Designing a nanobody against a DUF6916 domain

The surface covered by the nanobody on this target, a DUF6916 domain-containing protein from Gammaproteobacteria, combined largely hydrophobic strands with more polar loops around them. Every structure and binding change described here was a computational prediction, not an observation.

Target sequence: MDSYNFRNLTSIIGEKITVTDKQGNQVQLTLSSVTKNKIDGEQWEAFTASYIGSDGFHIPQGTYSFKHELFGEKQLFLVPNSQTSYETVVTRERANLAEA

Starting nanobody: QVQLVETGGGLVQAGGSLRLSCAASGNIFGIKTMGWYRQAPGKQRELVAAITSGGYANYADSVQGRFTISRDNAKNAVYLQMNSLTPEDTAVYFCNALQVLYGRPGGIYEYWGQGTQVTVSS

The predicted pose of the binder on its target:
Amino acid sequence: MDSYNFRNLTSIIGEKITVTDKQGNQVQLTLSSVTKNKIDGEQWEAFTASYIGSDGFHIPQGTYSFKHELFGEKQLFLVPNSQTSYETVVTRERANLAEA
Amino acid sequence: QVQLVETGGGLVQAGGSLRLSCAASGNIFGIKTMGWYRQAPGKQRELVAAITSGGYANYADSVQGRFTISRDNAKNAVYLQMNSLTPEDTAVYFCNALQVLYGRPGGIYEYWGQGTQVTVSS
Repeated sequence: MDSYNFRNLTSIIGEKITVTDKQGNQVQLTLSSVTKNKIDGEQWEAFTASYIGSDGFHIPQGTYSFKHELFGEKQLFLVPNSQTSYETVVTRERANLAEA
Repeated sequence: QVQLVETGGGLVQAGGSLRLSCAASGNIFGIKTMGWYRQAPGKQRELVAAITSGGYANYADSVQGRFTISRDNAKNAVYLQMNSLTPEDTAVYFCNALQVLYGRPGGIYEYWGQGTQVTVSS
């Protein structure tokens, strides 16, 4: 079970998430919202997490380490939307519901 | 599917200017970041400039103040104005676009143009 999931993230909205690049540089983003995506359903777990940083830095698109006590460490592709706003998009095929 | 077509490359003397253009076509819904990367012989591809869907532009340190990225949403195009060129700017320049589709299993898609050669002679 992946701990970076819709329920866990919803419970920590407003909290800081540490984002680390490959050189070890760290910044903090605030988790501002979590929304289920259109494809979410019986076969797919799909959601978007929105993050806000500060105007003191900008994170270019790419894969980074996201850390928080509740979900541990997760490698995620970060999509920048403005100077200070970002999103991650998760789409995972759900474990078989014993379709057999 | 998004297709990216670059134009505007060429040969220019040091101190000169060039303007690169990239037009996006096909299923352009959900395009977020667009940008320019470059690759010189024997080097890795590097970011030159990117512009977010919200219009925020960021640049590599080596081009800051000399290059300007801009975006025309009506034309689905991104531009790179390159001023004060030096031989160190010689590279193949690639257009890049990031598409986010919330109704598709992949979610995030990245597209590249074919590249356009920029050569700056001393």

Numbering runs sequentially along each chain, without an antibody numbering scheme. At the start, the binder's CDR3 lay across the target's F77, V79 and V89 and reached N37, I39 and W44. CDR2 covered the target's H58 and the loop from P80 to Q83, while CDR1 met its Q61, V79 and E87. Each round altered the baseline, meaning the best design so far, which was initially this nanobody. All substitutions were in the binder.

Round 1 combined Y56W in CDR2 with R104S in CDR3, and the design came out ahead in the prediction. Tryptophan offered a larger ring to the same target residues as tyrosine, H58, S82 and Q83. Position 104 only grazed the target's I39 and T91, before and after. The contacts did not explain the gain or show which substitution supplied it. Both entered the baseline.

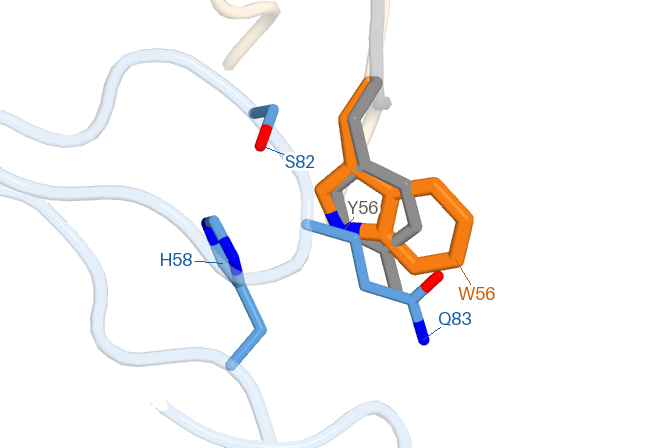
Y56W beside the target's H58, S82 and Q83, with the old side chain gray, the new one orange and target residues blue. Dashes in these pictures mark polar contacts in a single prediction; the discussion ignores those that don't recur across predictions.

Round 2 tried K32R in CDR1 with G103D and G107N in CDR3, and ranked far worse. The variant could not be placed confidently on the target. The lysine had rested on the target's V79 and formed a salt bridge with E87, while both glycines had skimmed the surface. Replacing glycine restricts a loop's backbone, but no single cause could be separated here. The baseline stood.

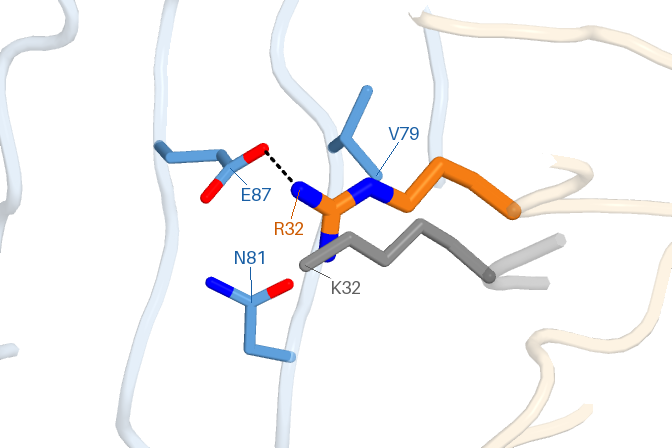
K32R with the target's V79, N81 and E87.

In round 3, K32R, L98V and Y102V gave weaker predicted binding. Arginine preserved the salt bridge. In CDR3, V98 no longer reached the target's Q61, and V102 lost the tyrosine's packing on T48 and its hydrogen bonds to E87 and the I39 backbone. The binder's P105 also left the target's I39 and W44. A loosened CDR3 probably contributed, and none of the substitutions was kept.

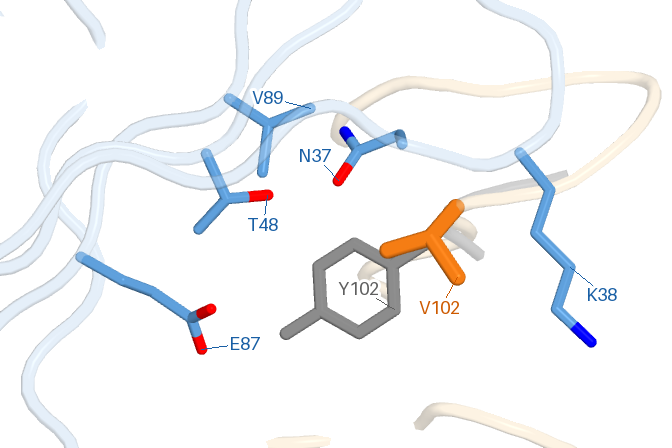
Y102V with the target's N37, K38, T48, E87 and V89.

Round 4 introduced N96Y and S104Y in CDR3, and the pair fell far behind in the prediction. Y96 still hydrogen-bonded to the target's Q61 and now packed against it, while Y104 remained peripheral. Although some contacts appeared elsewhere, the binder's T52 lost its hold on the target's P80 and N81. Added bulk may have shifted the nanobody. The pair was dropped.

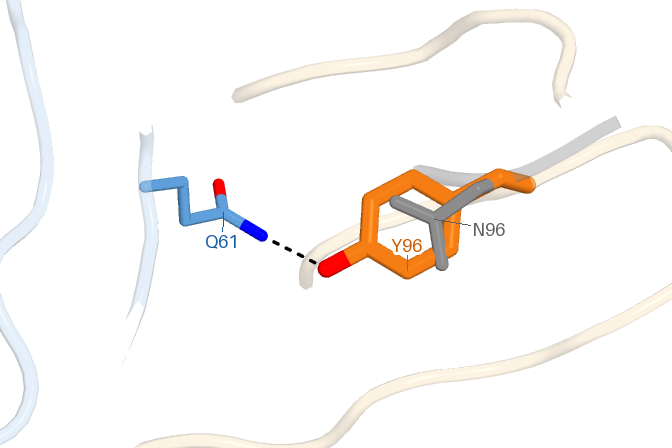
N96Y next to the target's Q61.

With Y102F alone in round 5, predicted binding was much weaker. No reliable binding arrangement emerged. Phenylalanine lacks only the hydroxyl through which tyrosine bonded to the target's E87, so that group appeared important for seating the ring. Valine had allowed a docked model without it in round 3, however, so the bond was not an absolute requirement. Y102 stayed.

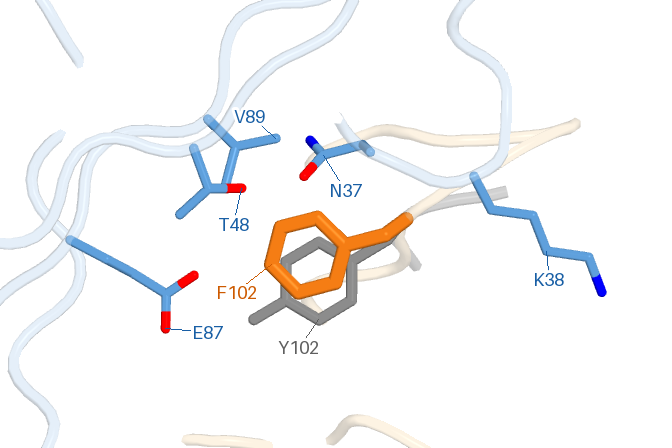
Y102F, laid onto the earlier design's pose, with the target's N37, T48 and E87.

Round 6 tested G107N by itself, and it ranked much worse. Asparagine packed on the target's V89 and hydrogen-bonded to its backbone and to T91, where glycine had hardly made contact. But the binder's I108 lost V89, and Y102 lost its backbone bond to the target's I39. The new side chain seemed to gain its contacts by disturbing the loop, so glycine remained.

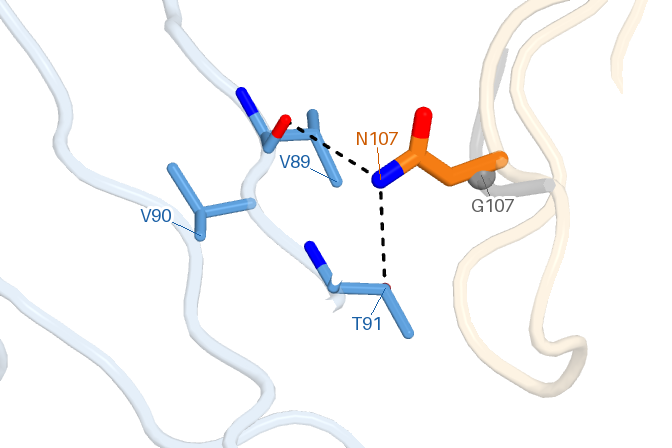
G107N beside the target's V89, V90 and T91.

T52N in CDR2, the substitution of round 7, came out far behind in the prediction. Threonine had nestled against the target's P80, N81 and S82 and bonded to the N81 backbone. With asparagine, the model found no convincing placement. Both residues are polar, so threonine's compact, branched shape may have been what suited this loop. The baseline was unchanged.

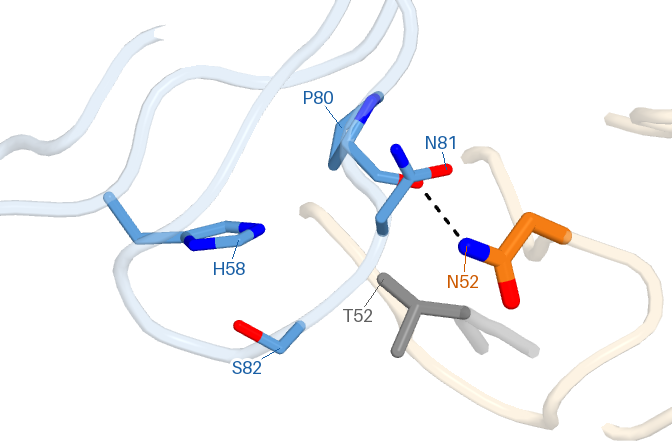
T52N with the target's H58, P80, N81 and S82.

Round 8 brought together W56Y, L98V and G103Y, and predicted binding was stronger. The restored Y56 covered the same residues as tryptophan. V98 kept only the target's F77, whereas Y103 packed on K38, which glycine had merely brushed; an aromatic ring can lie well along lysine's hydrocarbon stem. In the binder's framework, Y37 gained a hydrogen bond to the target's Q61, just as E110 lost one, and L47 met P60. Credit could not be divided, and all three substitutions joined the baseline.

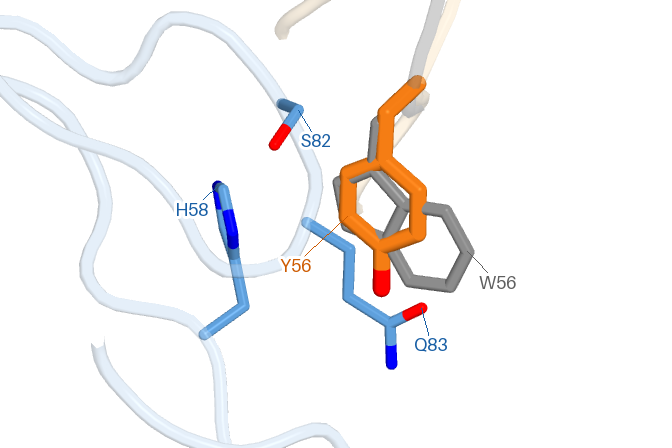
W56Y with the target's H58, S82 and Q83.

Round 9 made the single substitution V98I, which ranked better. Isoleucine kept the contact with the target's F77 and regained V79. Its extra carbon probably filled this hydrophobic patch more completely, outweighing lost packing between the binder's T33 and the target's P80, and between E110 and F77. I98 was carried forward.

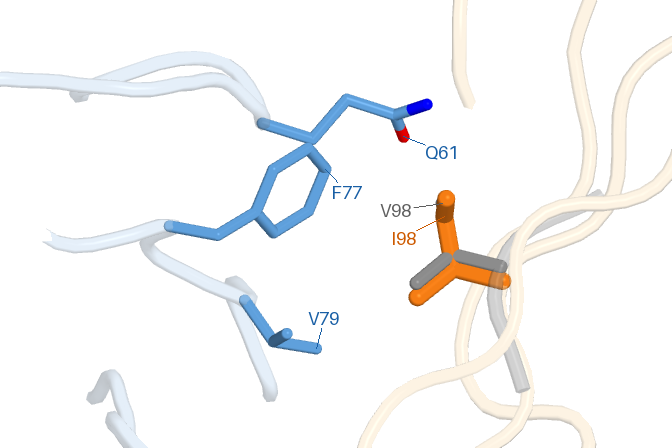
V98I with the target's Q61, F77 and V79.

Round 10 applied Y102F to this updated baseline, and the design came out well behind in the prediction. Once again its position on the target was uncertain. The changes around it had not made up for the missing hydroxyl, reinforcing the inference that this ring benefited from a bond to the target's E87. Tyrosine was retained.

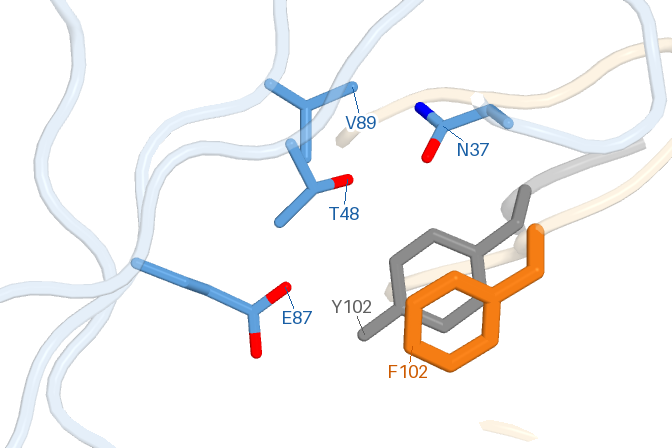
Y102F, superimposed on the earlier design's pose, with the target's N37, T48, E87 and V89.

In round 11, E110D in CDR3 made predicted binding far weaker. Glutamate had only grazed the target's F77, and the shorter aspartate made no lasting contact. Further along the loop, Y102 lost its packing on the target's N37 and its backbone bonds to K38 and I39. E110 may therefore have supported the shape of CDR3, and it was kept.

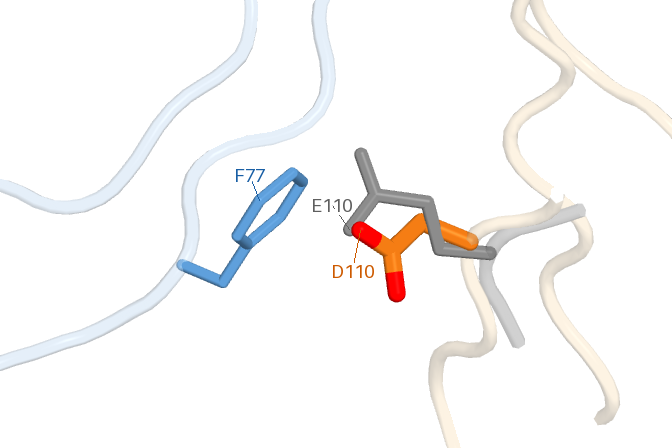
E110D near the target's F77.

Round 12 paired T52R with Y102R and ranked far worse. The model could not settle on a complex. Long, charged side chains had replaced both the small threonine against the target's P80 and N81 and the ring against N37 and T48. Either could have been disruptive, and neither was adopted.

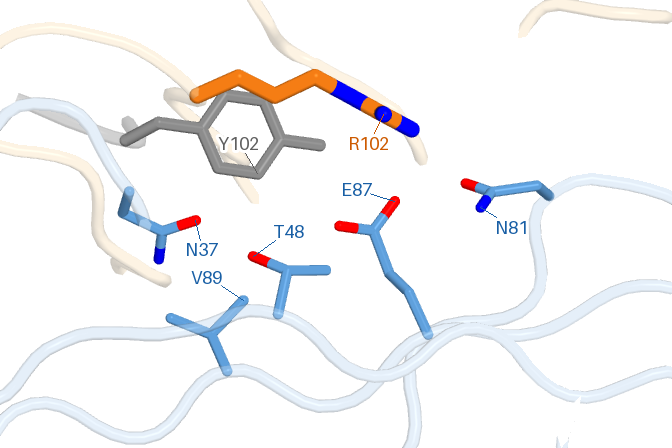
Y102R, laid onto the earlier design's pose, with the target's N37, T48 and E87.

For round 13, T33I in CDR1 and Y56R in CDR2, predicted binding was much weaker. No dependable placement was found. Isoleucine could not supply threonine's hydrogen bond to the target's Q61, and arginine removed the aromatic ring from H58, S82 and Q83. Their separate costs were unknown, and the baseline held.

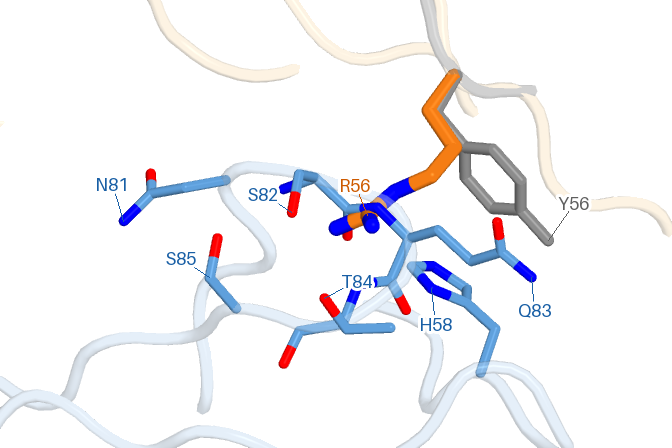
Y56R, set onto the earlier design's pose, with the target's H58, S82 and Q83.

Round 14 combined Y102R with I108V in CDR3, and the result was far behind in the prediction. Arginine kept the backbone bonds, hydrogen-bonded to the target's T48 and formed a salt bridge with E87. V108 held F77 and V89 but lost V79. The plausible new polar contacts evidently did not offset the missing ring, the smaller hydrophobic side chain, or both. The variant was discarded.

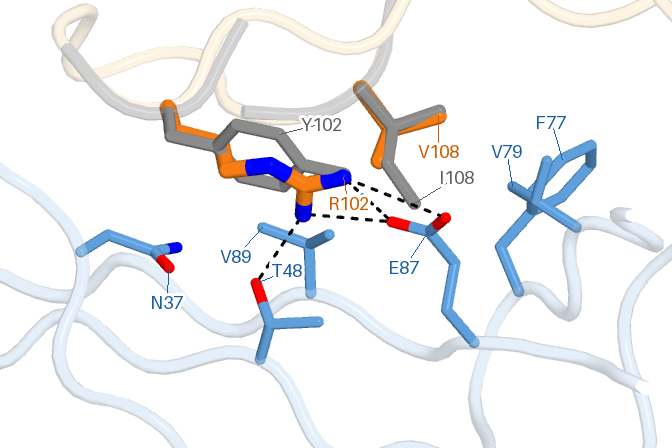
Y102R and I108V with the target's N37, T48, F77, V79, E87 and V89.

K32E alone, in round 15, ranked much worse. The nanobody no longer docked with confidence. Reversing the charge removed the salt bridge and would have set one acidic side chain against another, the target's E87, making repulsion a likely explanation. Lysine stayed in place.

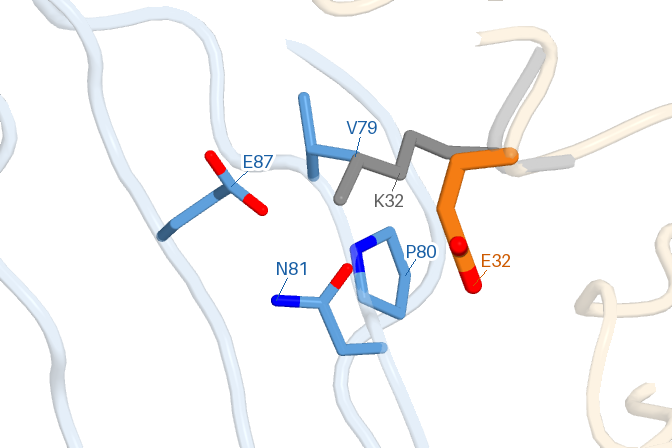
K32E, laid onto the earlier design's pose, with the target's V79, N81 and E87.

Round 16 tried K32R, S104R and I108V, giving far weaker predicted binding. R32 kept the salt bridge and bonded to the target's N81 but left V79, as did V108. R104 remained at the margin, and the binder's Y102 lost its backbone bond to K38. Poorer coverage of V79 may have mattered, though no substitution was isolated. None was retained.

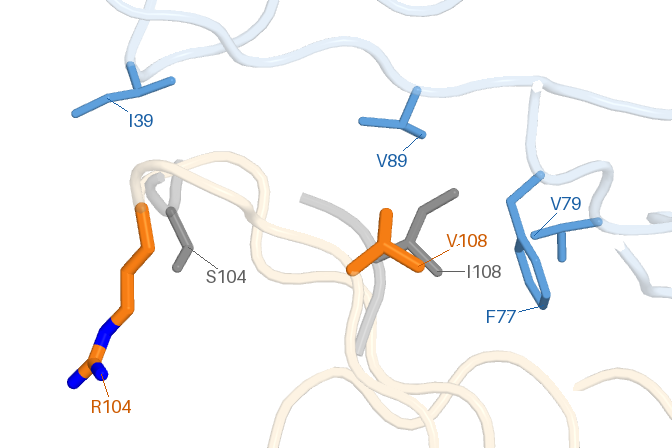
I108V and S104R with the target's I39, F77, V79 and V89.

In round 17, N96T came out behind in the prediction. Threonine scarcely reached the target's Q61, and the hydrogen bonds to Q61 from the binder's T33 and Y37 vanished along with asparagine's own. Added packing by T52 and I98 did not compensate. Asparagine seemed to have the right size and reach to organize this polar cluster, and it remained.

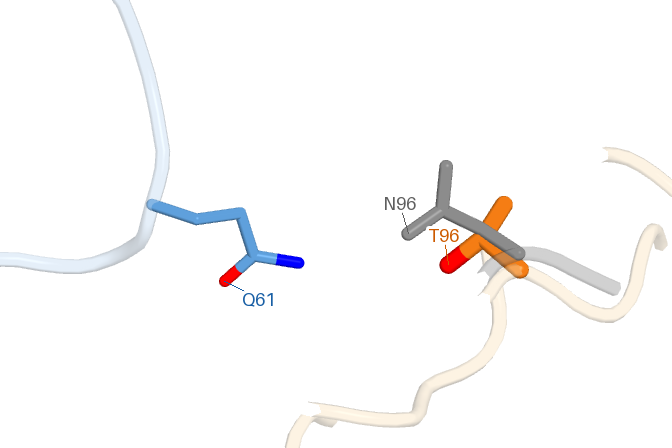
N96T beside the target's Q61.

Round 18 joined T52N to Y102Q, and the design ranked far worse. Its placement was unresolved. T52N had already had that effect alone, so little could be learned about glutamine, which offered hydrogen bonding but no ring for the target's N37 and T48. The baseline did not change.

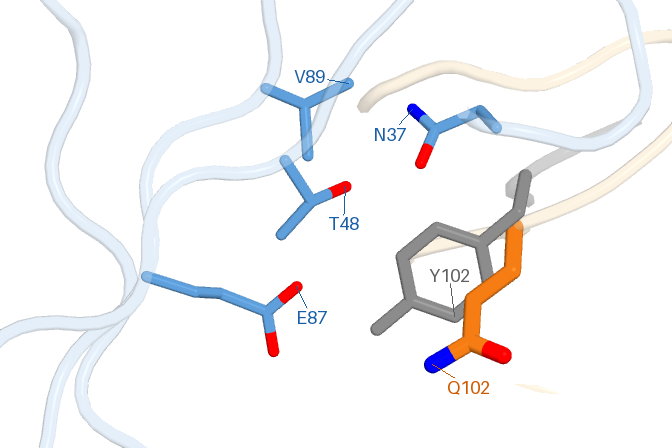
Y102Q, superimposed on the earlier design's pose, with the target's N37, T48 and E87.

With Y102I and G107V in round 19, predicted binding was far weaker. There was no trustworthy model of the complex. Isoleucine could not hydrogen-bond to the target's E87 through its side chain, and valine added bulk beside V89 and T91, possibly straining CDR3. Both were left out.

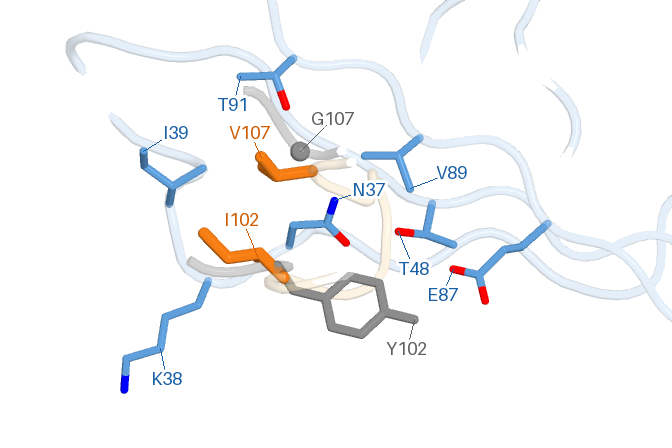
Y102I and G107V, laid onto the earlier design's pose, with the target's N37, T48, E87, V89 and T91.

The best design overall came from round 9. It differed from the start by L98I, G103Y and R104S, ranked far better, and had a confidently predicted interface.

Final nanobody: QVQLVETGGGLVQAGGSLRLSCAASGNIFGIKTMGWYRQAPGKQRELVAAITSGGYANYADSVQGRFTISRDNAKNAVYLQMNSLTPEDTAVYFCNAIQVLYYSPGGIYEYWGQGTQVTVSS

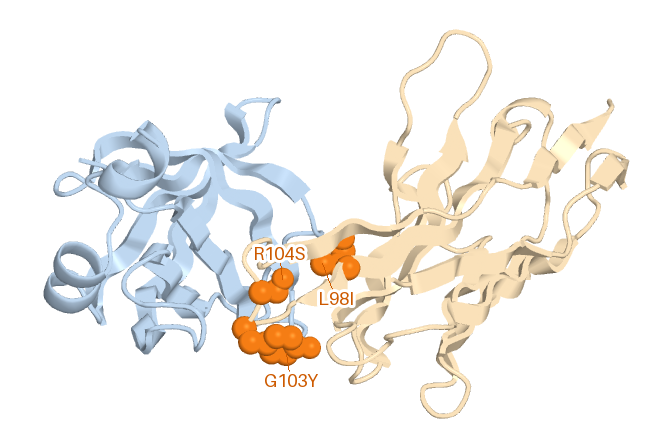
The whole final complex, with the target pale blue, the binder pale orange and side chains that differ from the start as orange spheres.

For this target, the predictions favored hydrophobic cover over F77, V79 and V89, supplied by the binder's I98, V100 and I108, with isoleucine preferred to valine at 98. Beside that patch, the target's E87 was best served by a positive charge at binder position 32 and a tyrosine at 102, whose backbone also bonded to the target's K38 and I39. The target's Q61 suited the hydrogen-bonding group of T33, Y37 and N96. In CDR2, the favored arrangement was a compact threonine at 52 against the target's P80 and N81, and an aromatic ring at 56 over H58, S82 and Q83. The binder's Y103 on K38 and P105 on I39 and W44 completed the edge, although their individual contributions were not tested.

The predictions argued against a negative charge at binder position 32, removing the hydroxyl from Y102, exchanging T52 or N96 for similar polar residues, adding a side chain at G107, and shortening E110. Those last two positions hardly touched the target, yet changing either disturbed contacts elsewhere in CDR3, so the favored designs appeared to depend on preserving the loop's shape as well as its direct contacts.